# Substitutions in a minibinder designed against acylphosphatase

The target was acylphosphatase, with the sequence: MSKVCIIAWVYGRVQGVGFRYTTQYEAKKLGLTGYAKNLDDGSVEVVACGDEGQVEKLMQWLKSGGPRSARVERVLSEPHHPSGELTDFRIR

The starting design was an 86-residue minibinder: SRVFKMVDHDGEEYIIEVDESEENLPHYTILKSLEKNGVEPTNKTIDKIFDRLAEKMEKEGNEDLEFVMKMLPIVIERVIEELRSQ

The predicted pose of the binder on its target:
């Protein structure tokens, strides 16, 4: 079992559509920690940490469009090294 | 499925279709409650409701769907009251 952290930036119609909550809900089902945060440019920043396979599942869900209420146009991601311990998956 | 007319952050209208498989999730409940109360479902208002819901979840340390759905009517009512008091 390998554990990883990924940070992603999700662009599109992703604020005000329940995206952060739905992402939290999906991440919790996958046993992941991290957060989903609205950024001032209208994007959502998603940090997900946990089992590599489960993180990949979340990333594929984001790339495939996330919740139907959202319109995901682009997902950028990279490996992440959090400065502190992420013990939950939070909405920010 | 249900169809809702939405208003984005720029004030532009758009249409979404919400599937019955999402019926037990907060977003659908929010949309129905705003419609019932005659409140325009703007993305800004919906963000505000979700922000308040997230504050409740963090304060109580409870993220279970049952808890979320129990708190949601209270959160929605407070946001509607704030909007009407402006």
């Amino acid at each position: 079992m390998s554990k990883v952290c990924i940070i992603a930036w999700v662009y599109g119609r992703v604020q005000g559509v329940g995206f952060r909550y739905t992402t939290q809900y999906e991440a919790k089902k996958l046993g992941l920690t991290g957060y989903a945060k609205n950024l001032d440019d209208g994007s959502v920043e998603v940090v997900a940490c946990g089992d590599e396979g489960q993180v990949e599942k979340l990333m594929q869900w984001l790339k495939s469009g996330g919740p139907r209420s959202a319109r995901v146009e682009r997902v950028l991601s990279e490996p992440h090294h959090p400065s502190g311990e992420l013990t939950d998956f939070r909405i920010r | 499925s249900r169809v809702f007319k939405m208003v984005d952050h720029d004030g532009e209208e758009y249409i979404i279709e919400v599937d019955e498989s999402e019926e037990n999730l907060p977003h659908y409940t929010i949309l129905k409650s705003l419609e019932k109360n005659g409140v325009e479902p703007t993305n800004k208002t919906i963000d505000k409701i979700f922000d308040r819901l997230a504050e409740k979840m963090e304060k109580e340390g409870n993220e279970d769907l049952e808890f979320v759905m129990k708190m949601l009517p209270i959160v929605i009512e407070r946001v509607i009251e704030e909007l009407r008091s402006q």

All structures and outcomes below came from computational prediction, and none was measured in an experiment.

## Step 1: V68I

The starting design served as the first template, the design against which a variant was compared. V68I enlarged a helix 3 valine that lay against target Tyr21. The variant was a poorer predicted binder and could not be placed reliably on the target. There may have been little room for a larger side chain here, and Val68 was kept.

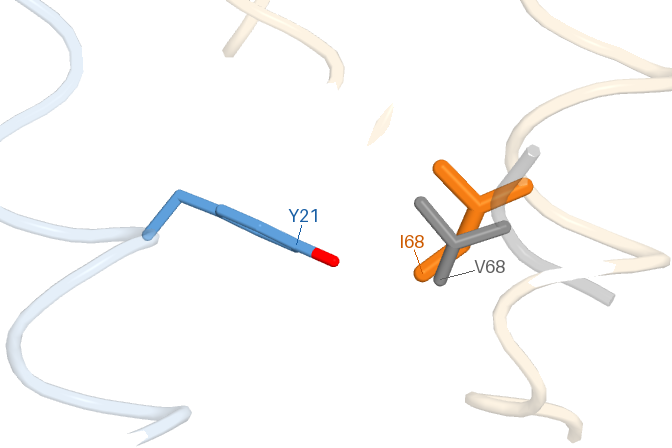
The V68I substitution beside target Tyr21, with the old side chain in gray, the new one in orange and the target residue in blue. Dashes in these pictures mark polar contacts in a single prediction; a bond that most other predictions lack is treated as absent in the text.

## Step 2: F50Y and E63Y

Binder Phe50, in helix 2, rested on target Gly18 and Tyr21, while binder Glu63, in a loop, touched target Lys28 and lay near the negative charge of Asp88. With tyrosine at both positions, predicted binding was far stronger, and the variant became the template.

Tyr50 kept the same partners, whereas Tyr63 packed against target Gln24, Lys28 and Asp88 and hydrogen-bonded to Asp88. Exchanging charge repulsion for a hydrogen bond was a plausible source of the gain, although this step did not separate the substitutions.

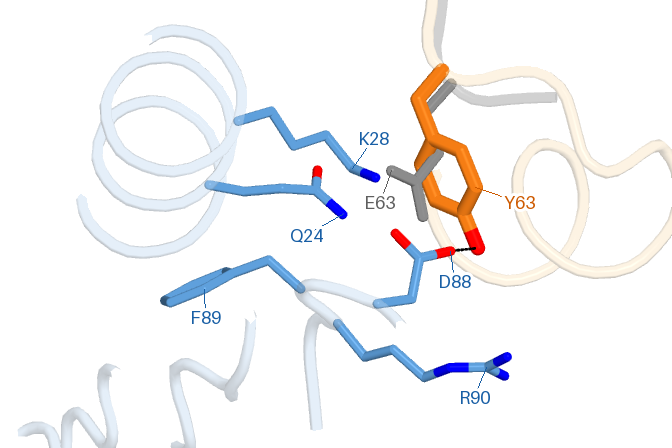
E63Y among target Gln24, Lys28, Asp88, Phe89 and Arg90.

## Step 3: N43Y, D51W and A54Y

Aromatic residues entered three positions of binder helix 2. Asn43 had hydrogen-bonded to the backbone of target Gln15 and touched Gly16, Asp51 had formed a salt bridge with target Arg20, and Ala54 had contacted target Ile91. The variant ranked far worse and was set aside. No dependable arrangement of the complex emerged, so lost polar bonds and excess bulk both remained possible causes.

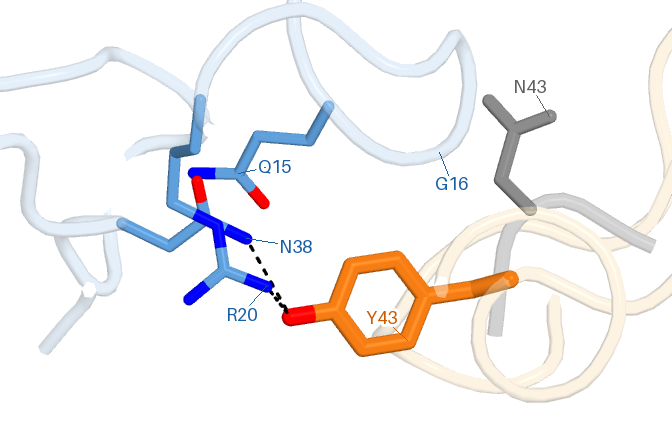
N43Y near target Gln15, Gly16, Arg20 and Asn38.

## Step 4: H27V, Y50R and A54Y

These substitutions replaced binder His27, which met target Val17 from helix 1, Tyr50, which covered target Gly18 and Tyr21, and Ala54, next to target Ile91. Together they were predicted to diminish binding greatly, leaving the template unchanged. The variant's position on the target was uncertain. A charged arginine may have suited the aromatic site poorly, but either other substitution could also have been responsible.

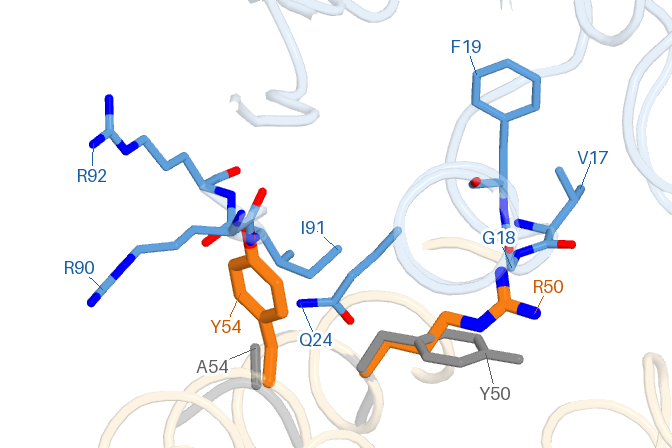
Y50R and A54Y laid onto the earlier design's pose, near target Val17, Gly18, Gln24 and Ile91.

## Step 5: Y63K

Lysine replaced binder Tyr63, which had touched target Gln24, Lys28 and Asp88 and hydrogen-bonded to the last. The variant came out ahead in the prediction and became the template.

Lys63 lay against target Gln24 and formed a salt bridge with Asp88. Elsewhere, binder Asp19 and Glu22 lost salt bridges to target Arg68, Glu22 gained a hydrogen bond to target Tyr25, and binder Glu23 settled against that ring, near the like charge of target Glu26. The new charge pairing may have helped, but with so much rearrangement it need not have been the cause.

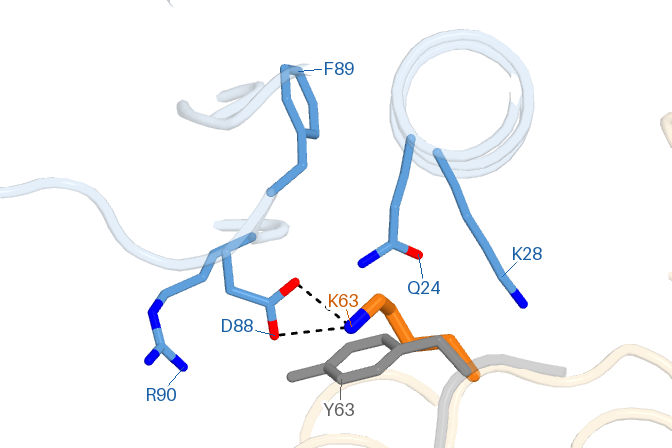
Y63K with target Gln24, Lys28, Asp88, Phe89 and Arg90.

## Step 6: Y50F

Y50F removed the hydroxyl from the binder ring lying on target Gly18 and Tyr21. Predicted binding was about the same, and Tyr50 stayed. Phe50 retained those partners and added target Val17, while the binder shifted, bringing its His9 to target Asp41 and Gly42 and giving up contacts with target Tyr25. The hydroxyl appeared dispensable, which pointed indirectly to position 63 as the source of the gain in step 2.

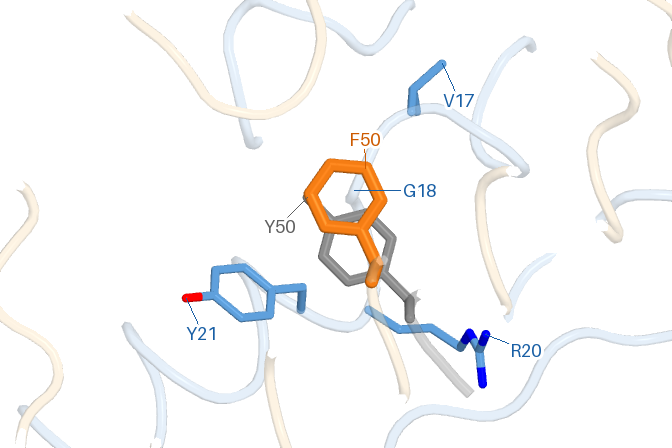
Y50F beside target Val17, Gly18, Arg20 and Tyr21.

## Step 7: I15E, I46V and E58D

Binder Ile15, in strand 2, had no persistent target contact. In helix 2, Ile46 touched target Gly16, and Glu58 formed a salt bridge with target Arg90 while lying close to Asp88. The triple variant was a better predicted binder, and all three substitutions were carried forward.

Glu15 likewise had no lasting partner, Val46 still met target Gly16, and Asp58 only grazed target Arg90 and Ile91. Binder Asp47 and Lys63 gained packing against target Gly16 and Lys28, respectively. Shorter side chains may have eased repulsion from Asp88 or let helix 2 sit closer, but no substitution could be credited alone.

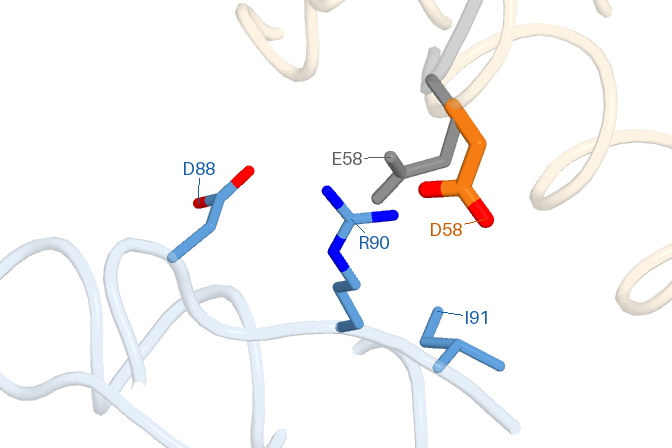
E58D near target Asp88, Arg90 and Ile91.

## Step 8: E22F, E23Q and D51E

Three binder acids were exchanged. Glu22 had packed against and hydrogen-bonded to target Tyr25, Glu23 had touched target Thr22 and Tyr25 near Glu26, and Asp51 had paired with target Arg20. Predicted binding was far weaker, and the template was retained.

The binder adopted a different pose, in which Phe22 had no stable partner, Gln23 hydrogen-bonded to target Arg20 and Asn38, and Glu51 lay against target Arg68 and Ser69. This suggested that interactions holding the original orientation had been disrupted.

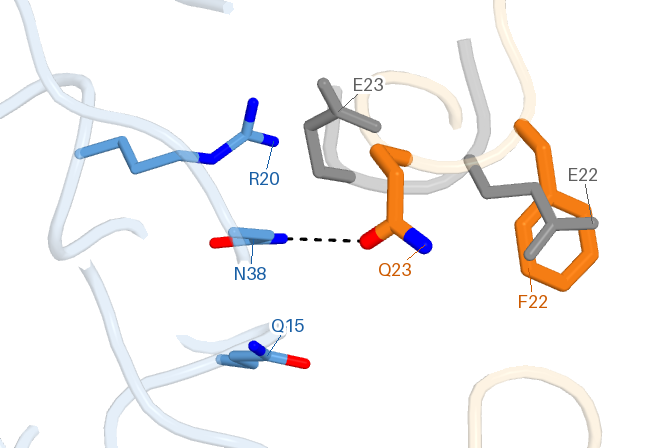
E23Q and E22F with target Gln15, Arg20 and Asn38, the old binder laid onto the new pose.

## Step 9: P26F

Phenylalanine took the place of binder Pro26, a helix 1 residue resting on target Tyr21. The variant fell far behind in the prediction and was dropped. It had no well-defined binding geometry. Proline's compact ring often fits well against an aromatic face, and the much larger phenylalanine probably could not occupy the same space.

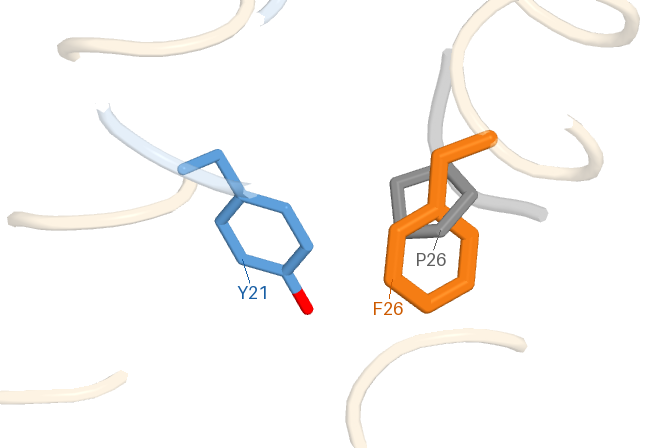
P26F next to target Tyr21.

## Step 10: M6R and P26E

M6R altered a binder strand 1 residue that only brushed target Gly16, and P26E put a charge in place of the proline on target Tyr21. The pair ranked far worse and was not adopted.

In a shifted pose, Arg6 made no consistent contact, Glu26 scarcely reached target Gly16, and binder Ile16 and Glu22 parted from target Ser69 and Tyr25, respectively. Together with step 9, this suggested a need for proline at position 26, although M6R may have contributed.

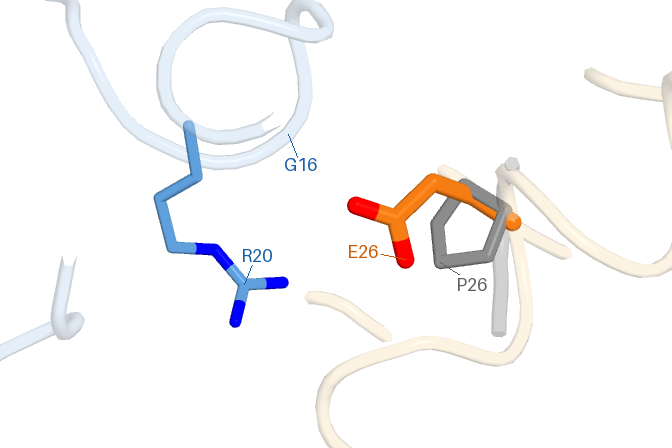
P26E with target Gly16 and Arg20, the old binder laid onto the new pose.

## Step 11: E22F

Here E22F was made alone, replacing the binder glutamate that lay on and hydrogen-bonded to target Tyr25. The result was a far poorer predicted binder, so Glu22 remained. Phe22 made only glancing contact with Tyr25, and binder His27 lost its hydrogen bond to the target Val17 backbone and its packing against Gly18. Glu22's hydrogen bond, which phenylalanine cannot form, probably helped to position helix 1. E22F alone could thus have accounted for the loss in step 8.

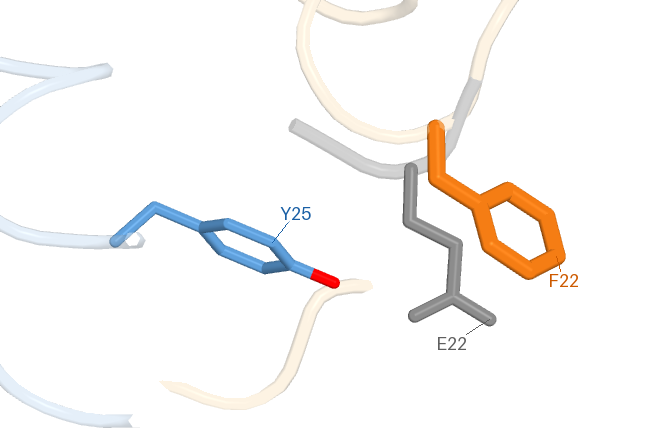
E22F beside target Tyr25.

## Step 12: D64S

D64S replaced a binder loop aspartate that formed a salt bridge with target Lys28. The ranking was essentially unchanged, and the template kept Asp64. Ser64 hardly reached Lys28 and some packing was lost elsewhere, while binder Asn43 gained a hydrogen bond to the backbone of target Gly16. Either the salt bridge contributed little, as is common for charge pairs exposed to water, or the new bond compensated.

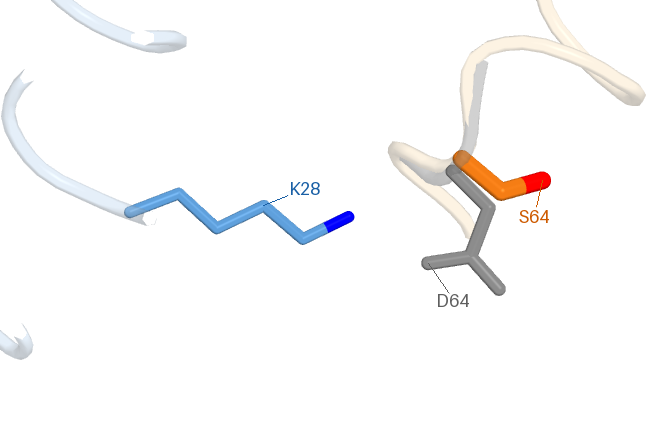
D64S near target Lys28.

## Step 13: H27Y, D47S and Y50F

Before these substitutions, binder His27 hydrogen-bonded to the backbone of target Val17 and touched Val17 and Gly18. Binder Asp47 hydrogen-bonded to the target's Gly16 backbone and Asn38 and paired with Arg20, while binder Tyr50 covered target Gly18 and Tyr21. The combination was predicted to diminish binding sharply and was discarded.

Tyr27 touched target Val17, Gly18 and Ser69 without the hydrogen bond, Ser47 kept only the bond to Gly16, and Phe50 packed as tyrosine had. Since Y50F alone had been neutral, the polar interactions lost at positions 27 and 47 were the likelier causes.

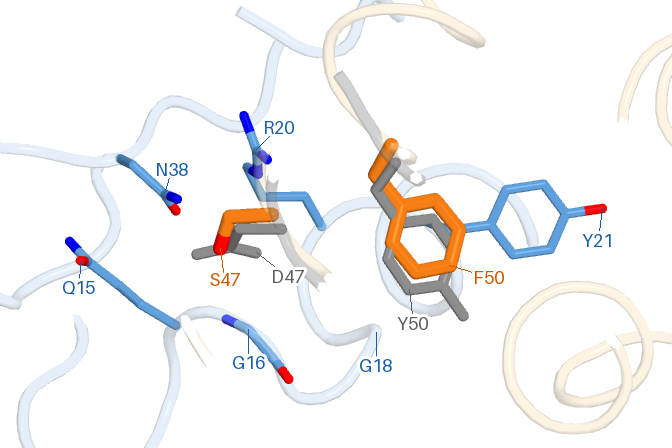
D47S and Y50F among target Gly16, Gly18, Arg20, Tyr21 and Asn38.

## Step 14: V68Y

Binder Val68, in contact with target Tyr21, was changed to tyrosine. Predicted binding was weaker, and the template stood. Tyr68 still met Tyr21 and added a hydrogen bond to target Gln24, but binder Lys63 lost its own contact with Gln24. As with isoleucine in step 1, the added bulk seemed to cost more than it offered.

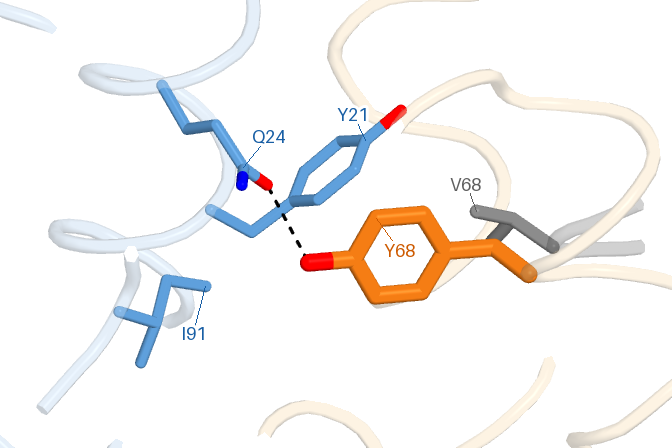
V68Y with target Tyr21, Gln24 and Ile91.

## Step 15: K63F

K63F removed the binder lysine that touched target Gln24 and Lys28 and paired with Asp88. The variant came out about level in the prediction, and Lys63 was retained. Phe63 packed against target Lys28 and Asp88, so aromatic packing apparently could stand in for the salt bridge. The contacts did not explain why phenylalanine matched lysine when tyrosine, in an earlier template, had not.

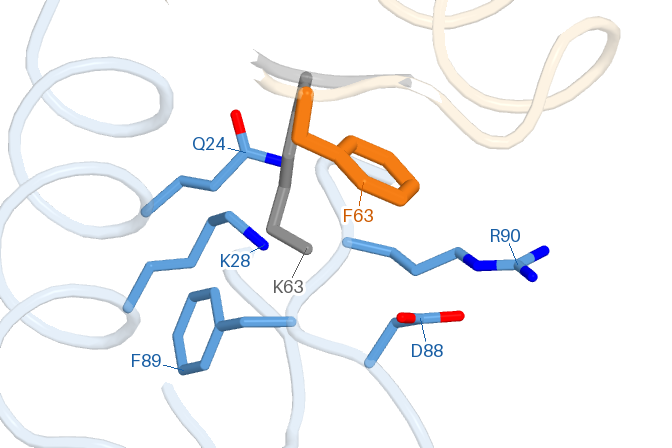
K63F among target Gln24, Lys28, Asp88, Phe89 and Arg90.

## Step 16: H27I, A54Y and K63Y

This step replaced binder His27, bonded to the target Val17 backbone, Ala54, against target Ile91, and Lys63, paired with target Asp88. The variant ranked far worse and was not kept.

Ile27 touched Val17 without a hydrogen bond, Tyr54 met target Tyr21 and Ile91 and bonded to the Tyr21 backbone, and Tyr63 made only marginal contacts. Binder Glu22 lost target Tyr25, although new contacts formed with target Arg13, Arg68 and Ser69. Every variant carrying A54Y or lacking His27 fared badly, but neither change was ever made alone.

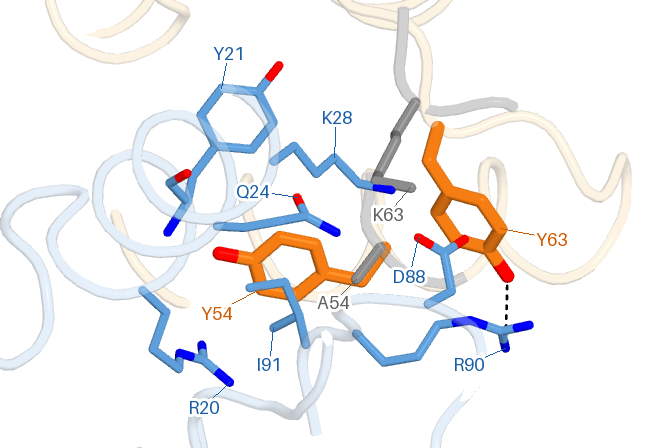
K63Y and A54Y near target Tyr21, Gln24, Lys28, Asp88 and Ile91.

## Step 17: K63F, L65P and R78E

K63F again replaced the partner of target Asp88, now alongside two substitutions in binder helix 3, where Leu65 skimmed target Tyr21 and Arg78 had no regular contact. This variant was a poorer predicted binder, and the template remained.

Phe63 lay against target Tyr25 and Lys28, neither Pro65 nor Glu78 engaged the target steadily, and a shift in pose separated binder Glu22 from Tyr25. Because K63F alone had been neutral, backbone restriction by proline or the charge reversal at position 78 was more likely responsible.

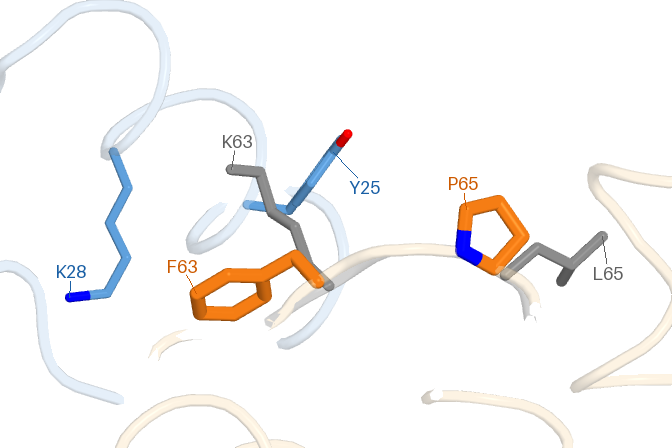
K63F and L65P with target Tyr25 and Lys28, the old binder laid onto the new pose.

## The design carrying I15E, I46V, F50Y, E58D and E63K

The template from step 7 was the best design of the series and ranked far better than the start, with a confidently predicted interface.

Its sequence was: SRVFKMVDHDGEEYEIEVDESEENLPHYTILKSLEKNGVEPTNKTVDKIYDRLAEKMDKEGNKDLEFVMKMLPIVIERVIEELRSQ

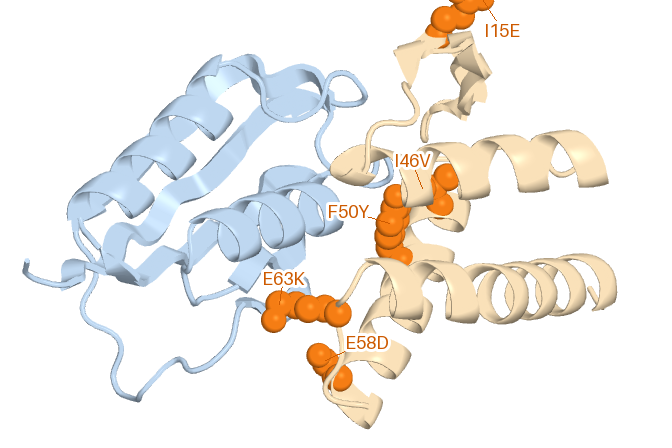
The whole final complex, with the target in pale blue, the binder in pale orange and the side chains that differ from the start as orange spheres.

## What the predictions favored

Around target Tyr21, the predictions favored compact binder residues, Pro26 and Val68, together with an aromatic ring at position 50, where tyrosine and phenylalanine served about equally. Target Tyr25 was better matched by the hydrogen-bonding Glu22 than by phenylalanine. These preferences were supported by single substitutions.

The target loop from Gln15 to Gly18, with nearby Arg20 and Asn38, appeared to call for polar partners. Binder His27, Asn43 and Asp47 bonded to its backbone, and binder Asp47 and Asp51 countered the arginine's charge. Their importance, like that of the small Ala54 against target Ile91, was inferred only from combined substitutions. Binder Glu15, Val46 and Asp58 were likewise favored only as a group.

Near target Asp88, lysine or phenylalanine was preferred at binder position 63 and an acid there seemed best avoided, whereas the salt bridge from binder Asp64 was dispensable. Elsewhere, the predictions argued against added bulk at binder positions 26 and 68, and probably 54, and against trading well-placed hydrogen bonds for larger or more hydrophobic side chains.